Shaping a minibinder against a phage head-tail adaptor

The starting design was a 66-residue minibinder of three helices, with the first and third resting against strands and loops of its target, a phage head-tail adaptor from Hyphomicrobiales. Every structure and binding outcome here came from computation rather than experiment.

Target sequence: MCKCGADFASSANTRIAVQSFVATDDDAGGREETWQDAFSAWAVVEPMAGREIYVNAQLQSRVDARITIRYRADLSDTTQAAKNRVKVGTRTYNITAVRNLSGDMKTEGTEFQQLFCVEGEPS

Starting binder: GNEEIEEALKFADNVLMSARYFSAEQLRAFLAEFKRRFEAYPGKSPMQKEEYEQIVKDFEKAIRRQ

Predicted complex (target, then binder):
């Protein structure tokens, strides 16, 4: 079973765009605050129906989706990751917590990240 | 075109998600195939280029661990 061929198409089958919040000075000395694309990735997106989930010993009171990607150091800290949001088609997900996992998806490591998200843009 | 670039990125990402099931030799072959497919088409975006660089780095990491 060297390539999980039967499961290959179901692994990371959703294209996501991760955006960071950027405050940009314009030429007139004003300040513009925008969301800018930071990177794209293939992801597994799992709906979580708004349930409560413990992440890193802290309660996330509402989780609408768990989004799994390959590990990135720039998203490894929840405070830094929460400055980003995820676009999935027309849906927007705000990141509230990150779990960094090993290849077994059970223990802490640097192979995968689970992003715990709440859907919808804060207006 | 862009669809082929996206399929190459998807291929590579899914190989890496299962990297622990492949030998270093298999991973080297997958990396070579990925590079060939990605580099075959012009018009890569800055984000696709960044994604390419990260994928190569992750393949090399996975190969070292085998």
């Amino acid at each position: 079973m060297c390539k999980c061929g039967a499961d290959f198409a179901s692994s990371a089958n959703t294209r996501i765009a991760v955006q960071s919040f950027v405050a940009t000075d314009d030429d007139a000395g004003g300040r513009e605050e925008t969301w800018q694309d930071a990177f794209s990735a293939w992801a597994v997106v799992e709906p979580m129906a708004g349930r409560e989930i413990y992440v890193n010993a802290q309660l996330q009171s509402r989780v609408d989706a768990r989004i799994t990607i390959r590990y990135r150091a720039d998203l490894s800290d929840t405070t830094q990751a929460a400055k980003n949001r995820v676009k999935v088609g027309t849906r927007t997900y705000n990141i509230t917590a990150v779990r960094n996992l090993s290849g077994d998806m059970k223990t802490e490591g640097t192979e995968f990240q689970q992003l715990f998200c709440v859907e919808g843009e804060p207006s | 075109g862009n669809e082929e670039i996206e399929e190459a990125l998807k291929f590579a990402d899914n190989v890496l998600m299962s990297a622990r099931y492949f030998s270093a030799e298999q991973l080297r072959a997958f990396l070579a195939e990925f590079k060939r497919r990605f580099e075959a088409y012009p018009g890569k975006s800055p984000m696709q280029k960044e994604e390419y660089e990260q994928i190569v780095k992750d393949f090399e990491k996975a190969i070292r661990r085998q």

The binder met the target's arginines with acidic side chains, forming salt bridges from E6 and E51 to target R15, from D13 and D58 to target R70, and from E50 to target R72. Binder M17 lay against target A12, R70 and F112, while binder M47 covered target D37, F39 and S40. Each step altered the incumbent, the best design up to that point.

Step 1 made F22V in a binder loop, and predicted affinity held steady. The phenylalanine had leaned on target C2, whereas valine met target F8, so one nonpolar contact may have stood in for another. The starting design remained the incumbent.

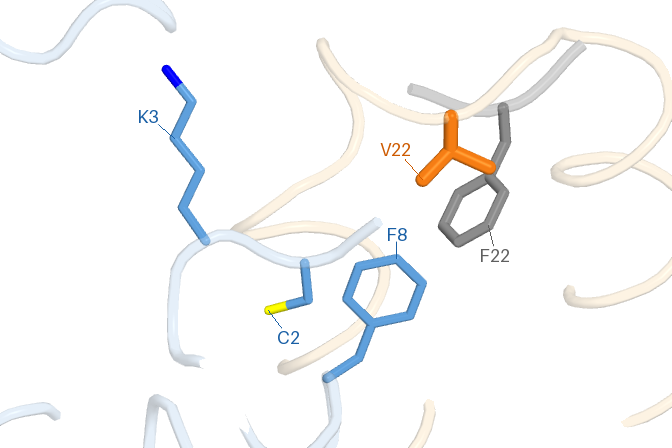
F22V beside target C2, K3 and F8, with the old side chain gray, the new one orange and target residues blue. These views use one predicted model apiece and draw its polar contacts as dashes; the discussion ignores those that don't recur across predictions.

With E51I in step 2, predicted affinity fell sharply. Isoleucine could not reproduce the salt bridge from helix 3 to target R15, and the binder could no longer be placed reliably, suggesting that this charge pair mattered.

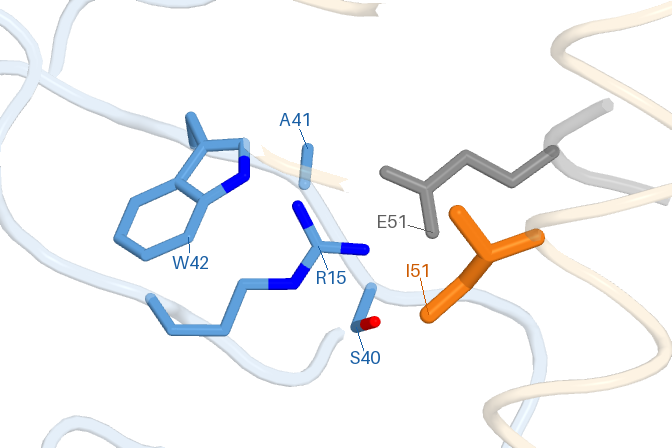
E51I with target R15, S40, A41 and W42.

Step 3, I55V, was predicted to be neutral. Both side chains only grazed target R70 from helix 3, so there was probably little to lose by shortening this one. The replacement was not kept.

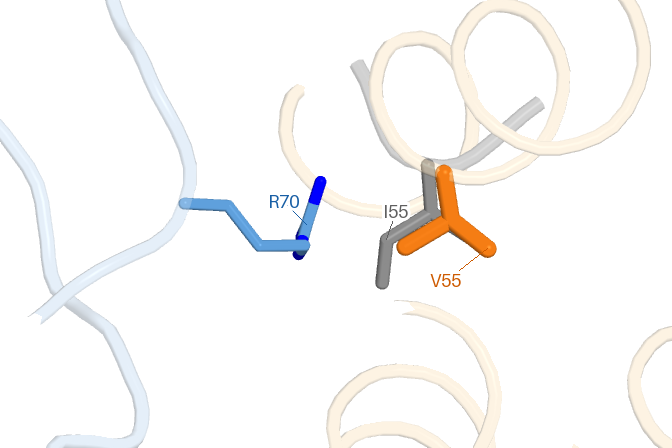
I55V next to target R70.

The predicted effect of L9R/N14G in step 4 was strongly negative, and no dependable binding arrangement emerged. On helix 1, N14 had touched target F8 and hydrogen-bonded to the backbone of target A12, while L9 had skimmed target R15 and W42. Glycine lacks a side chain and tends to destabilize helices, and arginine might have repelled target R15, so either could have been responsible.

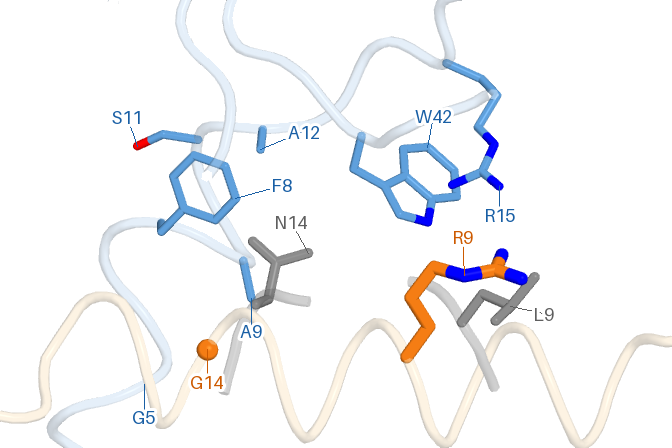
L9R/N14G with target F8, A12, R15 and W42.

In step 5, M47H/K61N lowered predicted affinity and left the binder's placement uncertain. Both sat on helix 3, where M47 had covered a target strand and K61 had hydrogen-bonded to the backbone of target T110. A rigid, polar ring may have fitted the strand less well than flexible methionine, although the pair did not isolate that effect.

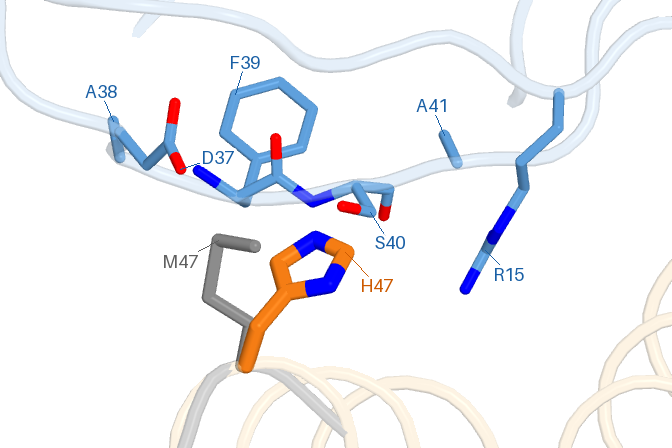
M47H laid onto the earlier design's pose, near target D37, F39 and S40.

Step 6 tried K61L, with no appreciable change in predicted affinity. Leucine gave up the hydrogen bond to target T110 and found no lasting contact instead, which suggested that the bond was dispensable. The incumbent stood.

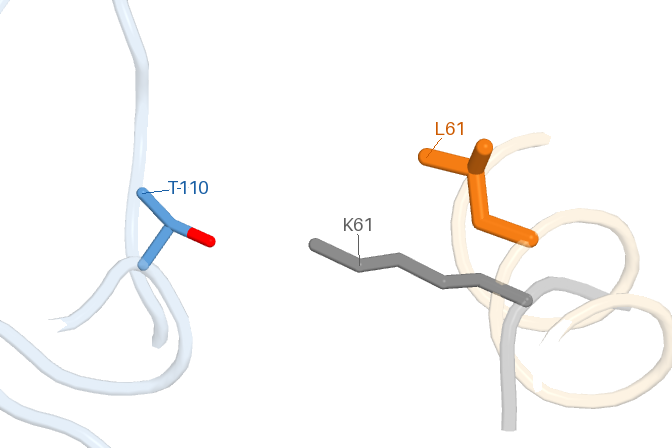
K61L beside target T110.

After R65S in step 7, predicted affinity again stayed level, and the replacement was set aside. Serine lost the salt bridge to target E111. Exposed charge pairs near a helix end often contribute little because water competes for both partners, which may have applied here.

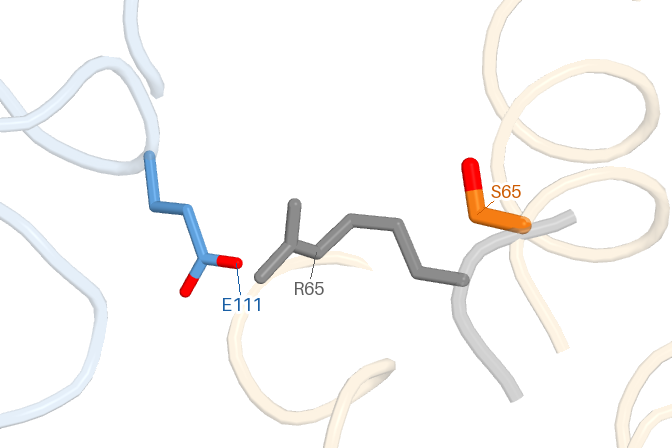
R65S beside target E111.

Step 8 combined K10R/M47F, and predicted affinity dropped steeply, with no clear docking position. Binder K10 had hydrogen-bonded to target N13 and lain against target W42, while M47 had fitted along target D37, F39 and S40. The replacements preserved charge and nonpolar character respectively, so added bulk at either site was a plausible cause.

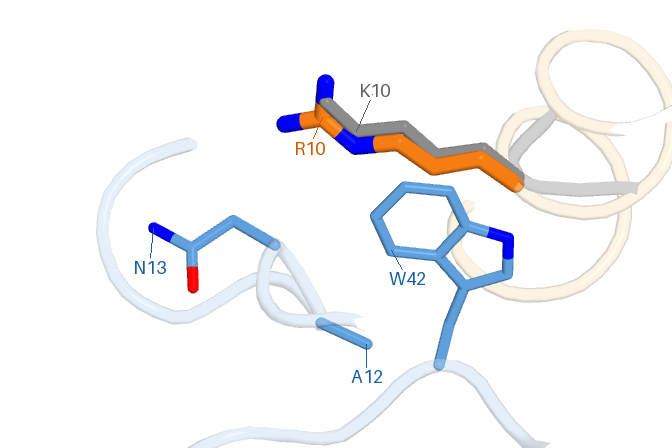
K10R with target A12, N13 and W42.

D13K, in step 9, had a large negative predicted effect. The aspartate on helix 1 had rested on target W42 and paired with target R70. Lysine probably set one positive charge against another, and the model found no reliable fit.

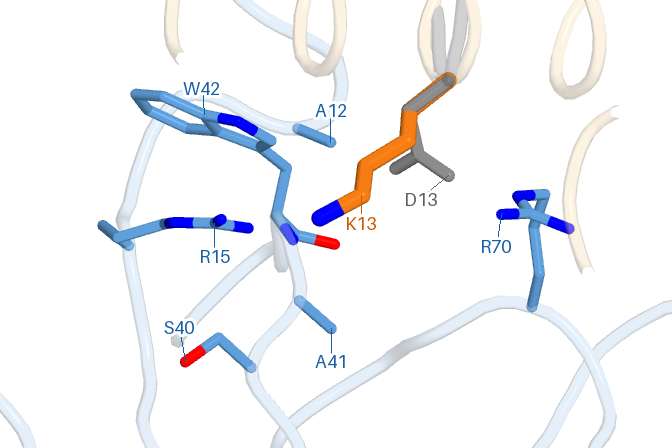
D13K laid onto the earlier design's pose, near target R15, W42 and R70.

Step 10 introduced S18K/Q26E, and predicted affinity rose. Neither original residue had held a lasting contact. The new K18 only brushed target F8, S10 and S11, E26 on helix 2 stayed off the interface, and binder E50 lost its bridge to target R72. The contacts did not explain the gain, but both replacements entered the incumbent.

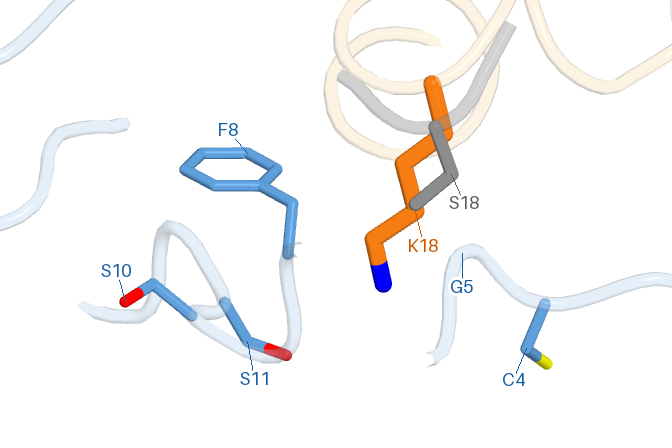
S18K with target F8, S10 and S11.

For M47K in step 11, the predicted effect was strongly negative, and the binding arrangement became uncertain. Lysine is long and flexible like methionine, but its charged tip is costly to shield from water. That may have made it a poor match for the patch around target F39, even with acidic target D37 nearby.

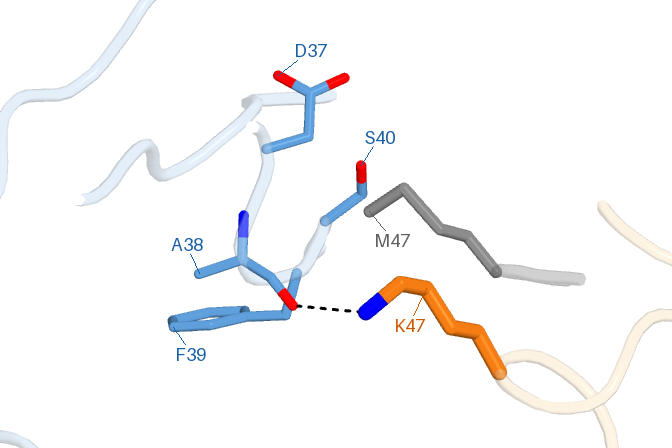
M47K with target D37, A38, F39 and S40.

Step 12 made I55M, and predicted affinity rose sharply. Methionine still only grazed target R70, but the binder shifted. Binder E6 gained packing against target R15, M47 against target A17 and E50 against target F39, while helix 1 gave up some contacts with target A12 and N13. Since valine had been neutral, the benefit may have come from a longer, unbranched side chain reseating the helices. I55M was carried forward.

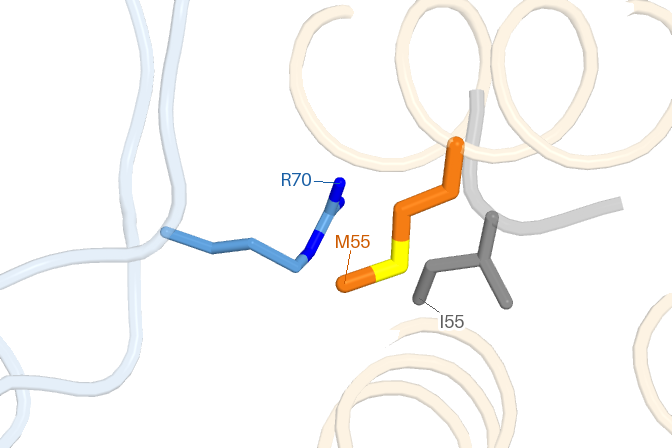
I55M next to target R70.

Under E6K/E51R in step 13, predicted affinity fell far below the incumbent's. Both glutamates had paired with target R15, and E51 had also hydrogen-bonded to target S40. Reversing both charges probably turned attraction into repulsion, and no trustworthy placement remained.

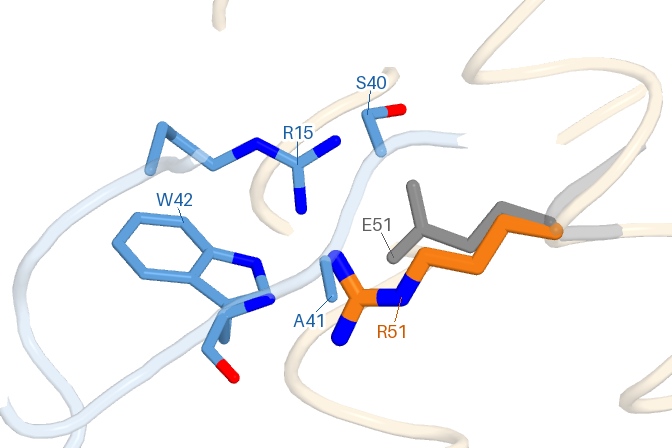
E51R laid onto the earlier design's pose, near target R15, S40 and W42.

Step 14, L16D/E51I, brought a large predicted loss and no settled arrangement. Binder L16 had lain against target R70, and aspartate offered less nonpolar surface for that. However, removing the glutamate that faced target R15 had been very damaging by itself, so L16D could not be judged separately.

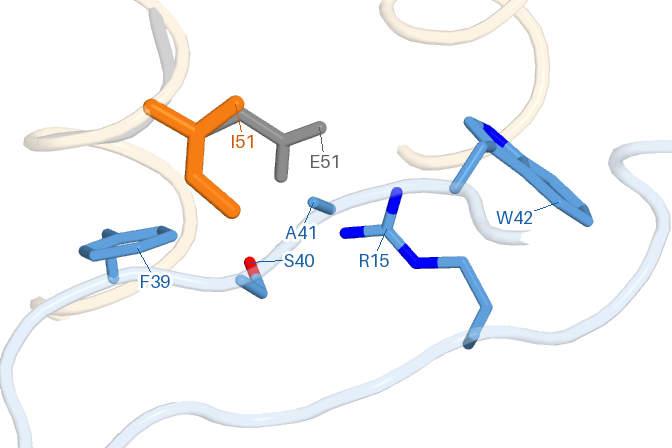
E51I laid onto the earlier design's pose, near target R15, F39 and S40.

Step 15 tested E51D, and predicted affinity fell heavily, leaving the binder's position unresolved. Aspartate kept the negative charge but was one carbon shorter. The site therefore seemed to require glutamate's reach toward target R15 and S40 as well as its charge.

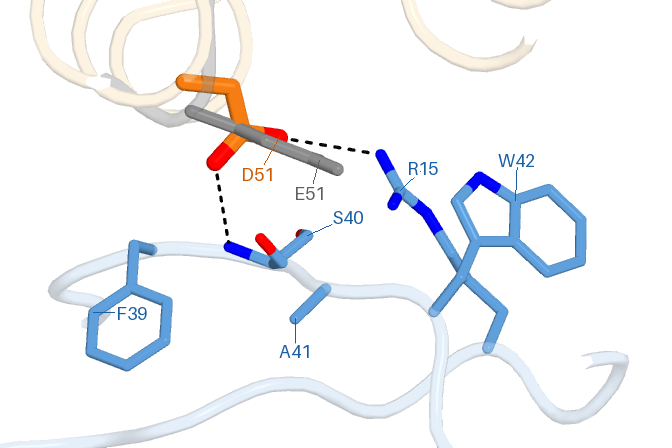
E51D with target R15, F39 and S40.

The predicted effect of G1S in step 16 was strongly negative. Neither residue at the binder's N terminus held a contact with the target. Elsewhere, binder K10 lost its hydrogen bond to target N13, and target F8 lost contact with binder M17 while gaining it with K18. These small changes did not readily explain so large a fall.

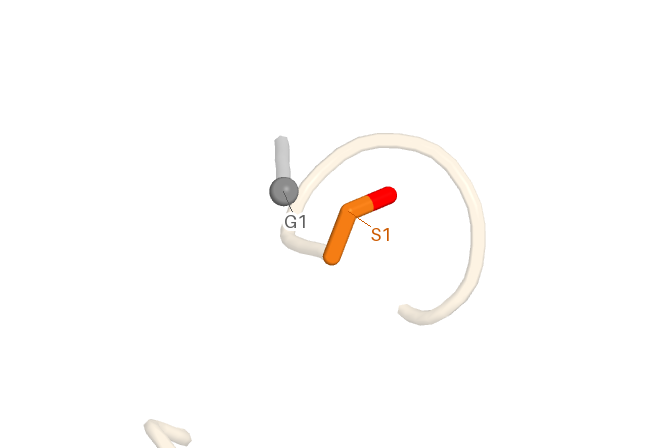
G1S, with no target residue close enough to be drawn.

Step 17 paired D13T/Q54H, and the predicted effect was positive. Threonine traded the salt bridge to target R70 for packing against target W42. Histidine kept glutamine's contact with target R72 and added a hydrogen bond to the backbone of target Y71. The binder also shifted, restoring the bond from its N14 to the backbone of target A12. Neither replacement could be credited alone, and both were kept. Since position 13 tolerated losing its acid here, the earlier trouble with lysine more likely reflected its positive charge or length.

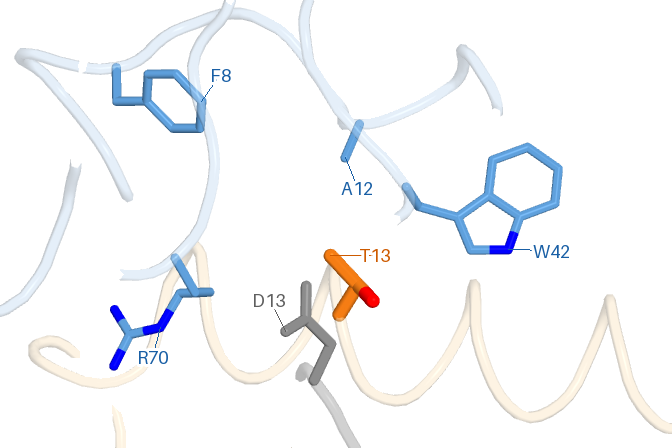
D13T with target F8, A12, W42 and R70.

With Y21W/E51R in step 18, predicted affinity dropped steeply, and the complex could not be modelled with confidence. Binder Y21 had rested on target G5, where tryptophan might have been too large. An arginine facing target R15 was the likelier cause, given the other results at binder position 51.

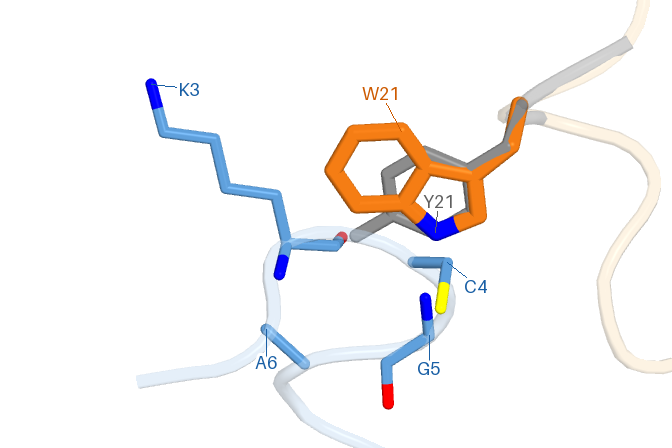
Y21W laid onto the earlier design's pose, near target K3, C4, G5 and A6.

Step 19, M47L/E50K, left predicted affinity about where it was, and the incumbent stayed. Leucine retained packing against target D37 but not F39 or S40, while lysine exchanged a salt bridge to target R72 for a hydrogen bond to the backbone of target A38. Both may have been tolerated, or one may have offset the other.

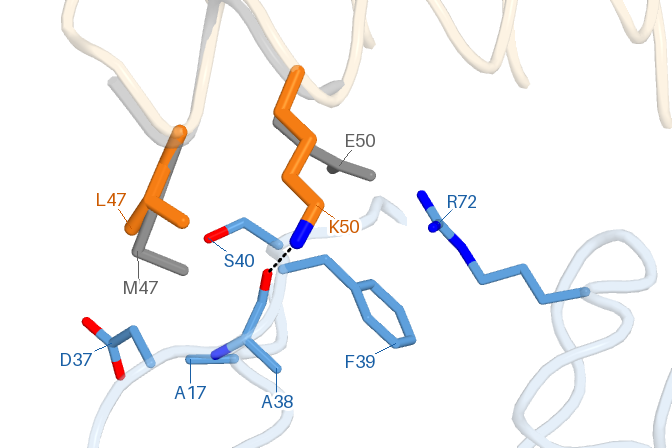
M47L/E50K with target D37, A38, F39, S40 and R72.

The best design overall carried D13T/S18K/Q26E/Q54H/I55M. Its interface was modelled with confidence, and its predicted affinity was far above that of the start.

Final binder: GNEEIEEALKFATNVLMKARYFSAEELRAFLAEFKRRFEAYPGKSPMQKEEYEHMVKDFEKAIRRQ

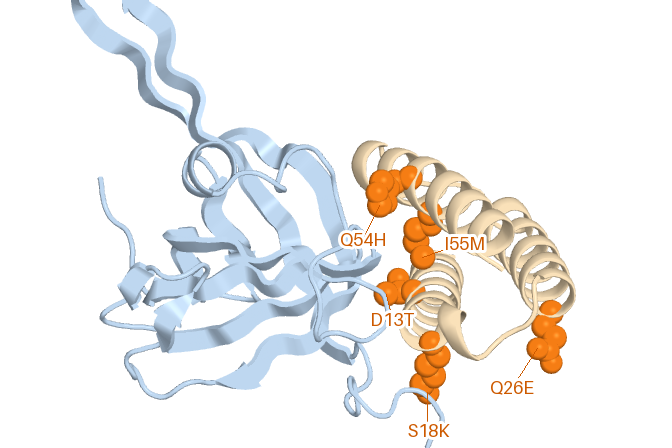
The whole final complex, with the target pale blue, the binder pale orange and the side chains that differ from the start as orange spheres.

The predictions most clearly favored glutamate at binder position 51, reaching target R15 and S40, and a flexible, nonpolar residue at position 47. Methionine served there and leucine was tolerated in a pair, whereas designs with lysine or a ring fared worse. Methionine at 55 gave the largest gain, apparently by changing how the binder sat. T13 with H54, and K18 with E26, were favored as pairs. Binder E6, K10, N14, L16, M17 and D58 supplied further contacts around target A12, R15, W42 and R70, though none was tested alone, while positions 22, 61 and 65 each accepted a replacement. Overall, the predictions favored keeping positive charges away from target R15 and R70, leaving the N-terminal glycine in place, and neither shortening nor neutralizing the acid at position 51.